The binder covers a patch of a CASTOR ACT domain-containing protein from Actinomycetes where nonpolar strand residues meet helical glutamates and loops carrying both hydrophobic and charged side chains. The binder is a nanobody, numbered sequentially rather than by an antibody scheme. All structures and binding effects here are computed, not measured.

Target sequence: MNVGLTDLDDILKSLRVLNRGTYVYLPVEEVANLAEVLAVINEDEGSYAVAPAMVDVRIERFTCLTLDVHSALTSVGLTALVSTVLADAGIACNVIAGYYHDHLLVPEDKAEQAQALLAALPTKNR

Starting nanobody: DVQLQASGGGSVQAGGSLRLSCVASQNLYLFYTMGWYRQVPGSQRERVALINYRGAKLAGSVEGRFTISRDNAKNSIYLQMNNLKPEDSAVYYCRAFAESAYWGQGTQVTVSS

Computed backbone of the complex, before any changes:
């Protein structure tokens, strides 16, 4: 029975990266339907939603990459590994930890590169 | 660089209908949200309706009486106002939201009893 090291390796073997399209940050009062947002974050300066948007919108755009893994709730090191891989490539990454999955917001112009880097993780033997 | 032109206001008796129009100088896909706000003298503007590419939301006080719609080909949004009440009297403003808020000039709606 492998303990610790093989758990991350096993999670990486099952990892799928789902591209959920374009997302933006905007004040929560601008949201027409709150059931459709990824998150609402309440801060002292105000409340912002992370919401799906059209690719043409004139707001800074991100791509949401969802980590589709069977044991993401209890995995140790997955978020750190993913964030480090993207950081080493010079790609900004905003992590939103959901109850079921982690969701990564990356700049729209880096999304294809980010997805390719993450997709390569299951094939590494170390 | 965004201009919004609102029109369609006027005077009507209670129970009547009006349709407000707002034409944008830009393609509507550039905005996350467009909508209608209204203001009576001495009060803050209140949101009446919002619309984006995924749906629409009406204020509770106008739900069932007002409908918001958009026509991307005409760069326009509309507010259909049915069964108007005196408390609906206000200046109505079109608003678009993207990197910032853009406001049209208001159009007066007056509902007499």
């Amino acid at each position: 029975m492998n303990v610790g090291l093989t758990d991350l390796d096993d999670i990486l073997k099952s990892l799928r990266v789902l591209n959920r399209g374009t997302y933006v940050y905007l004040p929560v009062e601008e949201v027409a339907n709150l059931a459709e947002v990824l998150a609402v974050i309440n801060e002292d300066e105000g409340s912002y939603a992370v919401a799906p948007a059209m690719v043409d919108v004139r707001i800074e755009r991100f791509t949401c990459l969802t980590l589709d893994v069977h044991s993401a709730l209890t995995s140790v090191g997955l978020t750190a590994l993913v964030s480090t891989v993207l950081a080493d490539a010079g790609i900004a990454c905003n992590v939103i930890a959901g109850y079921y999955h982690d969701h990564l917001l990356v700049p729209e112009d880096k999304a294809e590169q980010a997805q390719a880097l993450l997709a390569a993780l299951p094939t590494k033997n170390r | 660089d965004v201009q919004l032109q609102a029109s369609g206001g006027g005077s009507v008796q209670a129970g009547g209908s009006l349709r407000l129009s707002c034409v944008a100088s830009q393609n509507l896909y550039l905005f996350y949200t467009m909508g209608w706000y209204r203001q009576v003298p001495g009060s803050q503007r209140e949101r009446v309706a919002l619309i984006n590419y995924r749906g629409a939301k009406l204020a509770g006080s106008v739900e069932g009486r007002f409908t918001i719609s958009r026509d991307n080909a005409k760069n326009s949004i509309y507010l259909q106002m049915n069964n108007l009440k005196p408390e609906d009297s206000a200046v109505y403003y079109c608003r678009a939201f993207a990197e910032s808020a853009y406001w049209g000039q208001g159009t007066q709606v007056t509902v007499s009893s």

Each variant is built on and compared with the parent, the best design so far. Substitutions are always in the binder.

Variant 1 is R54E+A98V. In CDR2, R54 forms a salt bridge with target E36 and rests against target P52, while A98 in CDR3 contacts target R58. What follows for predicted binding is severe impairment. No reliable pose emerges. Repulsion between the new glutamate and target E36 is plausible, though the bulkier valine may contribute.

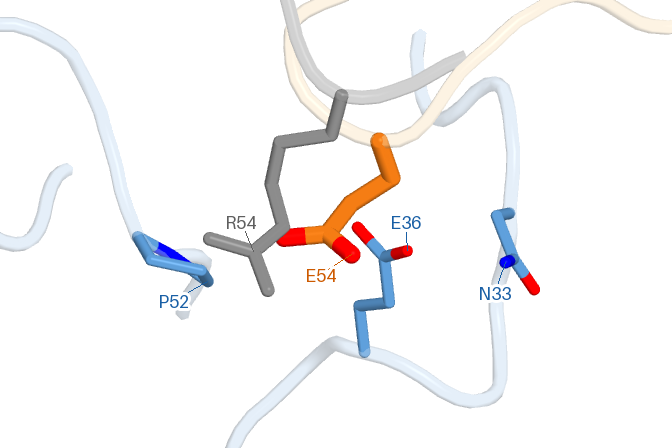
R54E overlaid on the parent's pose near target N33, E36 and P52, with the old side chain gray, the new one orange and target residues blue. Dashes in these pictures mark polar contacts in a single prediction; the discussion ignores those that don't recur across predictions.

Variant 2 is N52Y+E99W. N52 in CDR2 only grazes target A32, while E99 in CDR3 holds target R58 through a salt bridge, packing and a backbone hydrogen bond. The prediction is a large regression from the parent. The binder cannot be placed with confidence. Tryptophan cannot supply the salt bridge, and either large ring may crowd the interface.

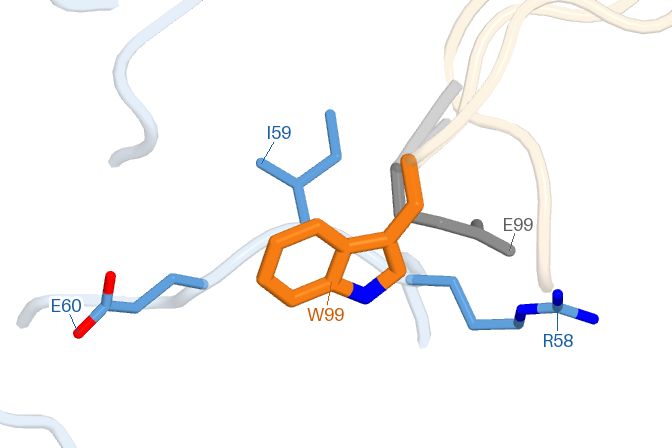
E99W overlaid on the parent's pose beside target R58, I59 and E60.

Variant 3, N52D+Y53L, changes the lightly engaged N52 along with Y53, which hydrogen-bonds to the backbone of target P52 and A53 and lies against target A53 and M54. Our model estimates that the pair greatly diminishes binding. The pose is uncertain, but leucine lacks tyrosine's reach and hydroxyl, which may account for the loss.

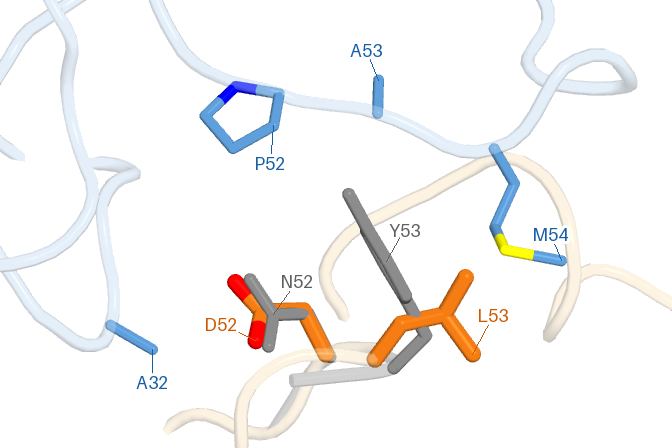
N52D+Y53L overlaid on the parent's pose, with target A32, P52, A53 and M54.

Variant 4, Y29F+Y53G, replaces Y53 together with Y29 in CDR1, both of which touch target M54. Following these substitutions, the modelled complex is much less stable. No dependable contacts can be assigned. Glycine removes an entire side chain and may loosen CDR2, making it the likelier cause.

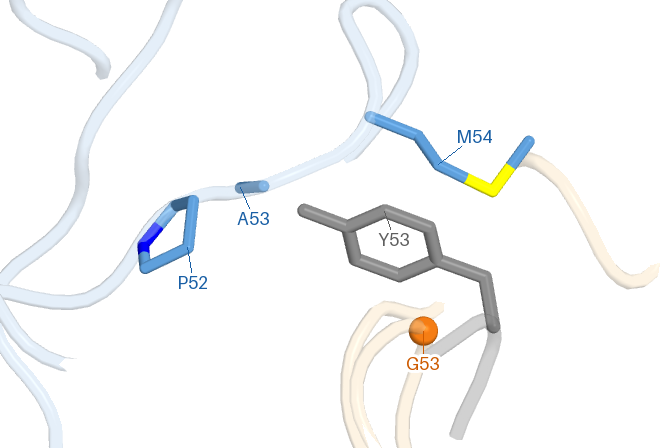
Y53G with target P52, A53 and M54.

Variant 5 changes the binder by Y32R+F97L. Y32 in CDR1 sits among target V24, L26, A51, A53 and I59, and F97 in CDR3 covers target P27, E30 and I59. Essentially no net effect on binding is predicted.

R32 lies along target V24, L26, V57 and I59 and hydrogen-bonds to the backbone of target Y25, while L97 keeps only target E30. Binder Y29 gains a backbone bond to target V57, but binder Y53 loses its hydrogen bonds and E99 its packing. Gains and losses appear to cancel, and the parent stays.

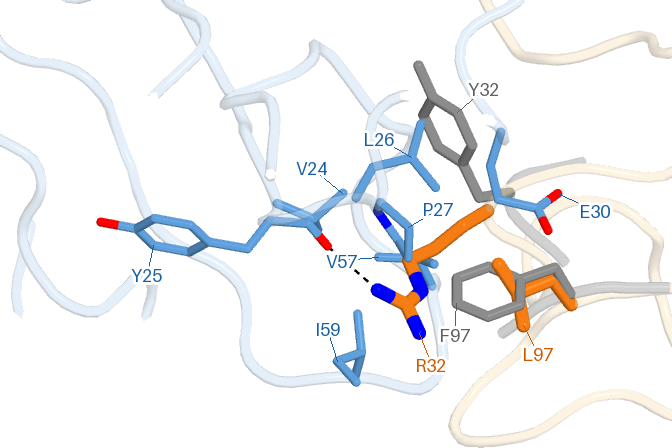
Y32R+F97L among target V24, Y25, L26, P27, E30, V57 and I59.

Variant 6 is L30Y+E99A. Both L30 in CDR1 and E99 flank target R58 and pair with its backbone, with E99 adding the salt bridge. The computed result is a steep regression from the parent. No trustworthy pose is found. Losing the charge partner of target R58 is a suspect shared with variant 2, though neither variant isolates it.

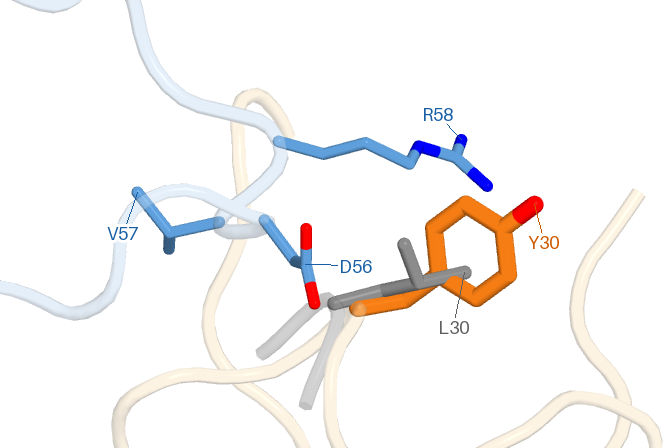
L30Y overlaid on the parent's pose beside target D56, V57 and R58.

Variant 7, Y32V, shrinks the residue lying on the nonpolar patch around target V24, L26 and I59. Our model estimates that this strongly boosts binding, and the variant becomes the parent.

V32 contacts target L26, V57 and I59. Binder Y53 loses its hydrogen bonds and binder F97 leaves target I59, so the contacts alone do not explain the gain. Perhaps this patch prefers a side chain with no polar group to bury.

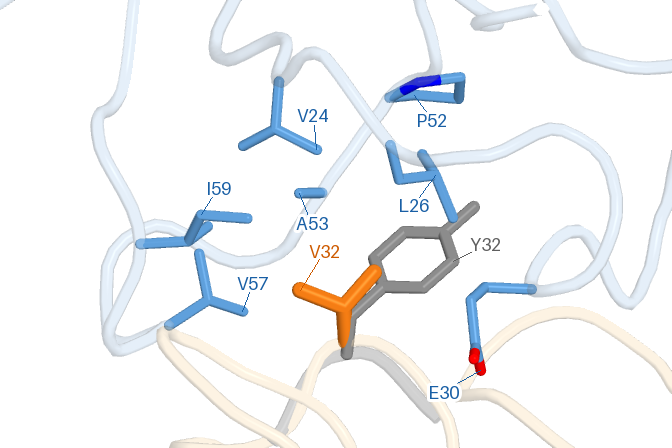
Y32V with target residues including V24, L26, V57 and I59.

Variant 8 is T33S+N52D. T33 in CDR1 hydrogen-bonds to the backbone of target E30, and N52 now rests on target A32. Following the change, the complex is predicted to be more stable, and both substitutions carry forward.

S33 hydrogen-bonds to the side chain of target E30, D52 adds a bond to the backbone of target A32, and binder L50 gains contact with target V31. A better polar fit to this stretch seems likely, with the credit belonging to the pair.

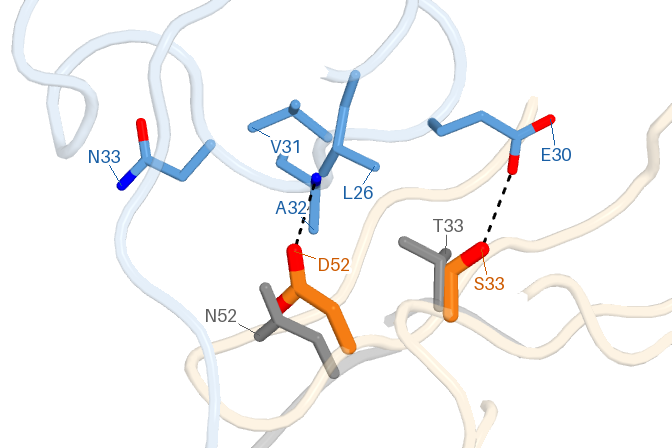
T33S+N52D with target L26, E30, V31, A32 and N33.

Variant 9, A56F, enlarges a CDR2 residue that only brushes target A32. What follows for modelled binding is no net effect, so alanine stays. The ring makes hardly any contact either, suggesting a position at the margin of the interface.

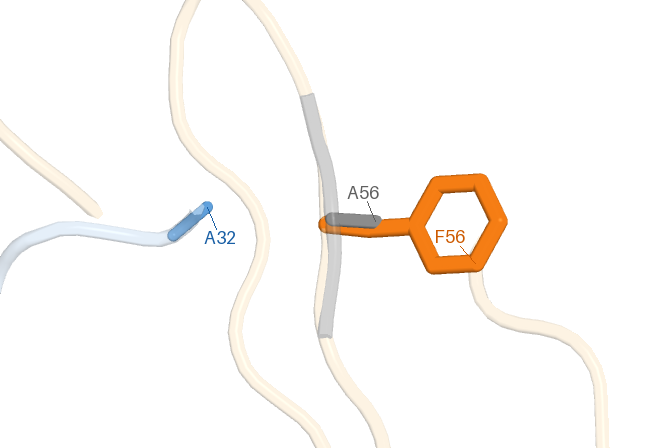
A56F near target A32.

Variant 10 is L30F+D52Q. L30 leans on target D56 and R58, and D52 bonds to the backbone of target A32. The prediction is no real change from the parent, which is retained.

F30 keeps target R58 but loses target D56. Q52 bonds to the backbone of target E30 and A32 and reaches target V31, while binder R54 leaves target P52. These shifts may offset each other.

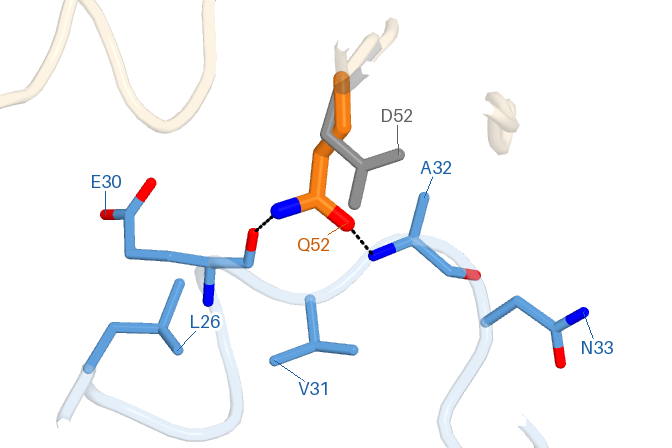
D52Q with target L26, E30, V31, A32 and N33.

Variant 11, F31N, replaces a CDR1 ring in marginal contact with target V57. Our model estimates sharply diminished binding. The pose is unresolved, and so slight a contact does not explain the loss. F31 may instead support the shape of CDR1, positioning its neighbors against the target.

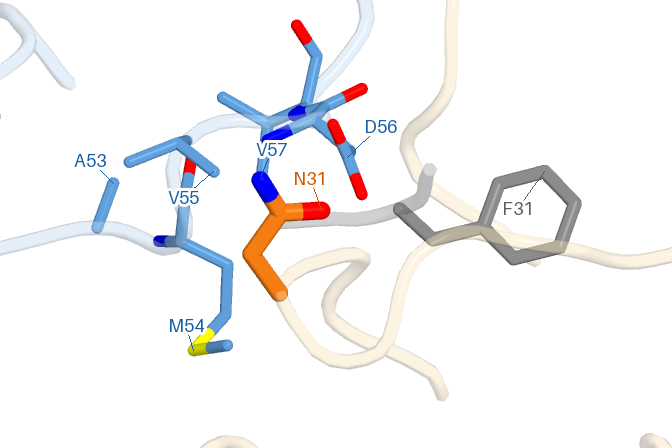
F31N overlaid on the parent's pose beside target A53 through V57.

Variant 12, A56S, adds a hydroxyl to the residue skimming target A32. Following it, the modelled complex is about equally stable, and the parent is kept. Serine remains as loosely engaged as alanine and phenylalanine, again suggesting a peripheral site.

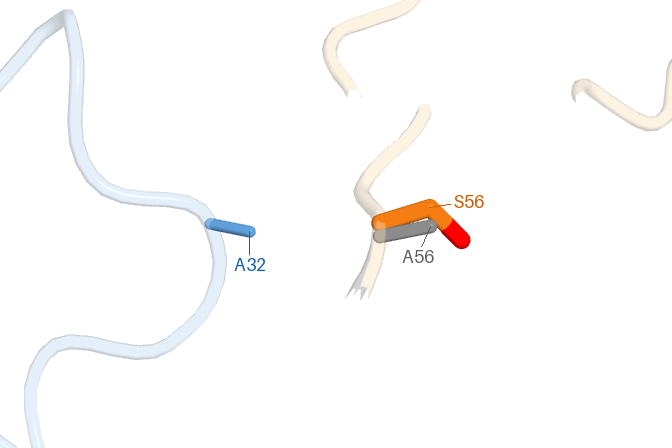
A56S near target A32.

Variant 13 changes the binder by R54G+Y102H. R54 pairs with target E36 and touches target P52, and Y102 in CDR3 hydrogen-bonds to target R58. Heavy impairment of binding is predicted.

G54 scarcely reaches target E36, H102 has no lasting contact, and binder E99 stops packing against target R58. Two separate anchors appear to weaken at once, so the cost cannot be assigned to either.

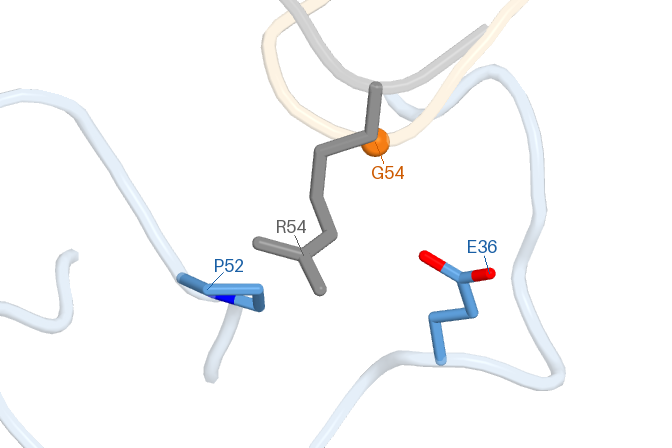
R54G with target E36 and P52.

Variant 14 is V32F+G55S. V32 sits on target L26, V57 and I59, while G55 in CDR2 hardly meets target A32. The computed result is an improvement on the parent, which this variant replaces.

F32 spreads over target V24, L26, V31, A51 and A53, and S55 hydrogen-bonds to target E36. Binder S33 adds a bond to the backbone of target E30, and binder F97 reaches target L26. Binder D52, however, loses its packing on target A32 and lies near the like-charged target E36. Broader nonpolar coverage and the new hydrogen bonds may outweigh those costs, though neither substitution is tested alone.

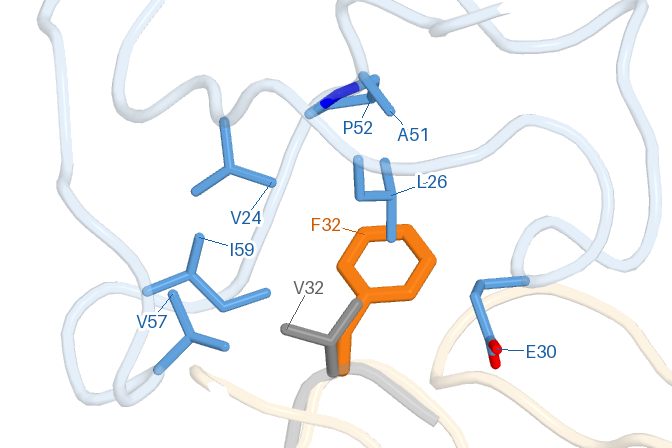
V32F with target residues including V24, L26, A51, V57 and I59.

Variant 15, Y53K, exchanges the ring resting on target M54 for a flexible, charged chain. Our model estimates that it greatly weakens binding.

K53 still touches target M54, but binder D52 loses its bond to target A32 and binder R54 its packing on target E36. Moving D52 away from that glutamate's charge does not compensate. The ring may organize CDR2, which would also fit the leucine and glycine variants.

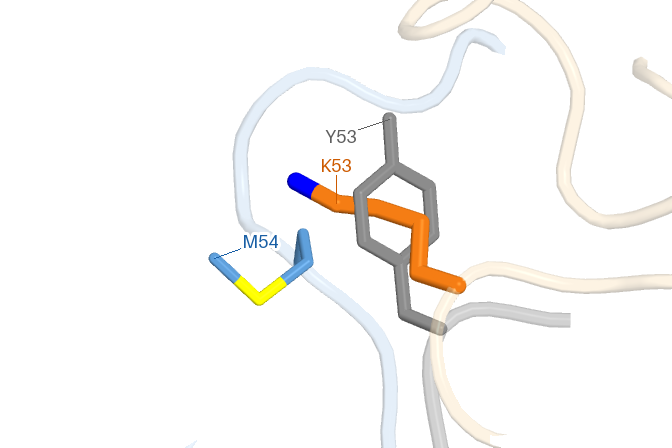
Y53K beside target M54.

Variant 16, Y29F, removes the hydroxyl from a residue now paired, backbone to backbone, with target V57. Following it, predicted stability is about the same, and tyrosine stays. F29 keeps that bond and adds contact with target M54, so the hydroxyl appears dispensable.

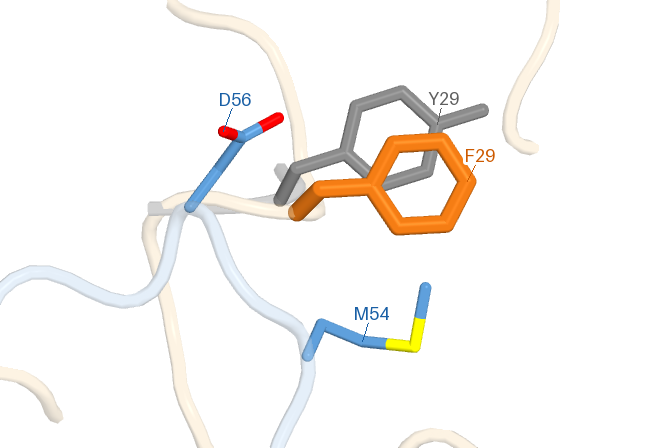
Y29F with target M54 and D56.

Variant 17 is Y29F+L50Y. Y29 bonds to the backbone of target V57, and L50 in CDR2 fits against target E30, V31 and A32. What follows for predicted binding is major impairment.

Y50 keeps that packing and adds bonds to the backbone of target E29 and V31, while binder F29 and F32 reach target D56 and I59, respectively. Binder S33 loses its bond to the backbone of target E30. Since Y29F alone is neutral, L50Y is the likely cause, perhaps because its bulk disturbs the neighboring fit despite the added bonds.

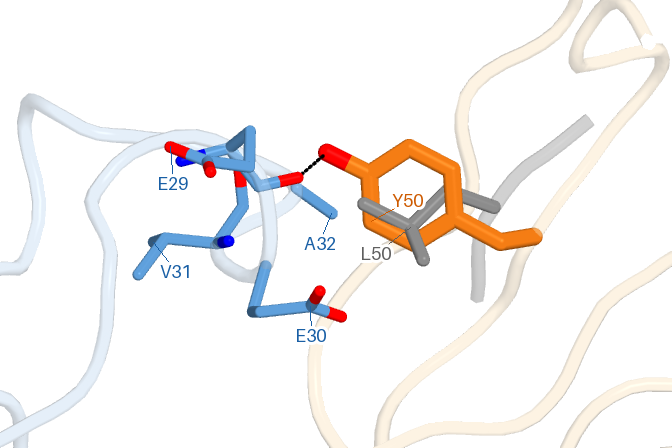
L50Y with target E29, E30, V31 and A32.

Variant 18 is S33T+A56R. S33 bonds to both the backbone and side chain of target E30, and A56 just grazes target A32. The prediction is a large regression from the parent.

T33 keeps only the backbone bond, and R56 remains barely engaged. Binder F32 gains target I59, but it and binder L50 lose target V31, and binder D52 loses its bond to target A32. Since position 56 tolerates other changes, crowding by threonine's methyl is plausible, although arginine's charge cannot be excluded.

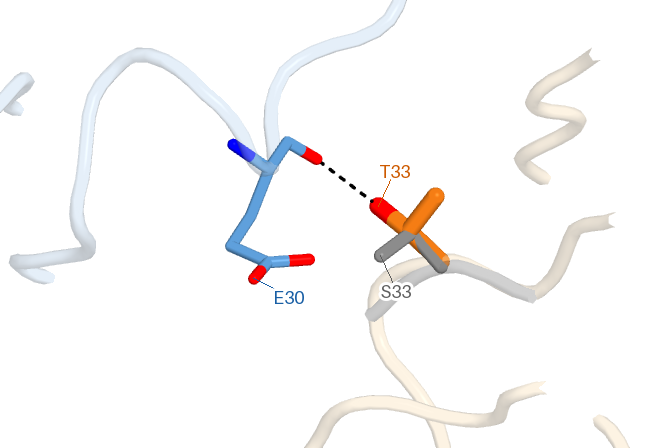
S33T beside target E30.

The best design is variant 14, which differs from the start by Y32F+T33S+N52D+G55S. It is predicted to bind far better than the start, with a confidently modelled interface.

Final sequence: DVQLQASGGGSVQAGGSLRLSCVASQNLYLFFSMGWYRQVPGSQRERVALIDYRSAKLAGSVEGRFTISRDNAKNSIYLQMNNLKPEDSAVYYCRAFAESAYWGQGTQVTVSS

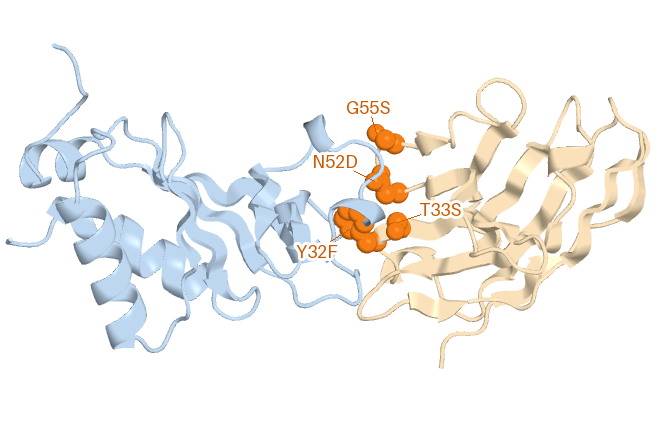
The whole final complex, with the target pale blue, the binder pale orange and side chains that differ from the start as orange spheres.

The predictions favor a nonpolar side chain at binder position 32, valine or phenylalanine, on the patch around target L26, with binder F97 alongside. Around this center they favor compact hydrogen-bonding residues: S33 for target E30, D52 for the backbone of target A32, and S55 for target E36, each adopted as part of a pair. Binder R95 also forms a salt bridge with target E30. Target R58 is held by binder L30, A98, E99 and Y102, with the acid at 99 supplying the opposite charge.

The predictions also favor keeping aromatic rings at binder positions 31 and 53, leucine at 50 and arginine at 54, while 29 and 56 allow some latitude. They argue against stripping the partners of target R58 or E36, placing tyrosine at binder position 50, and judging a residue by its direct contacts alone.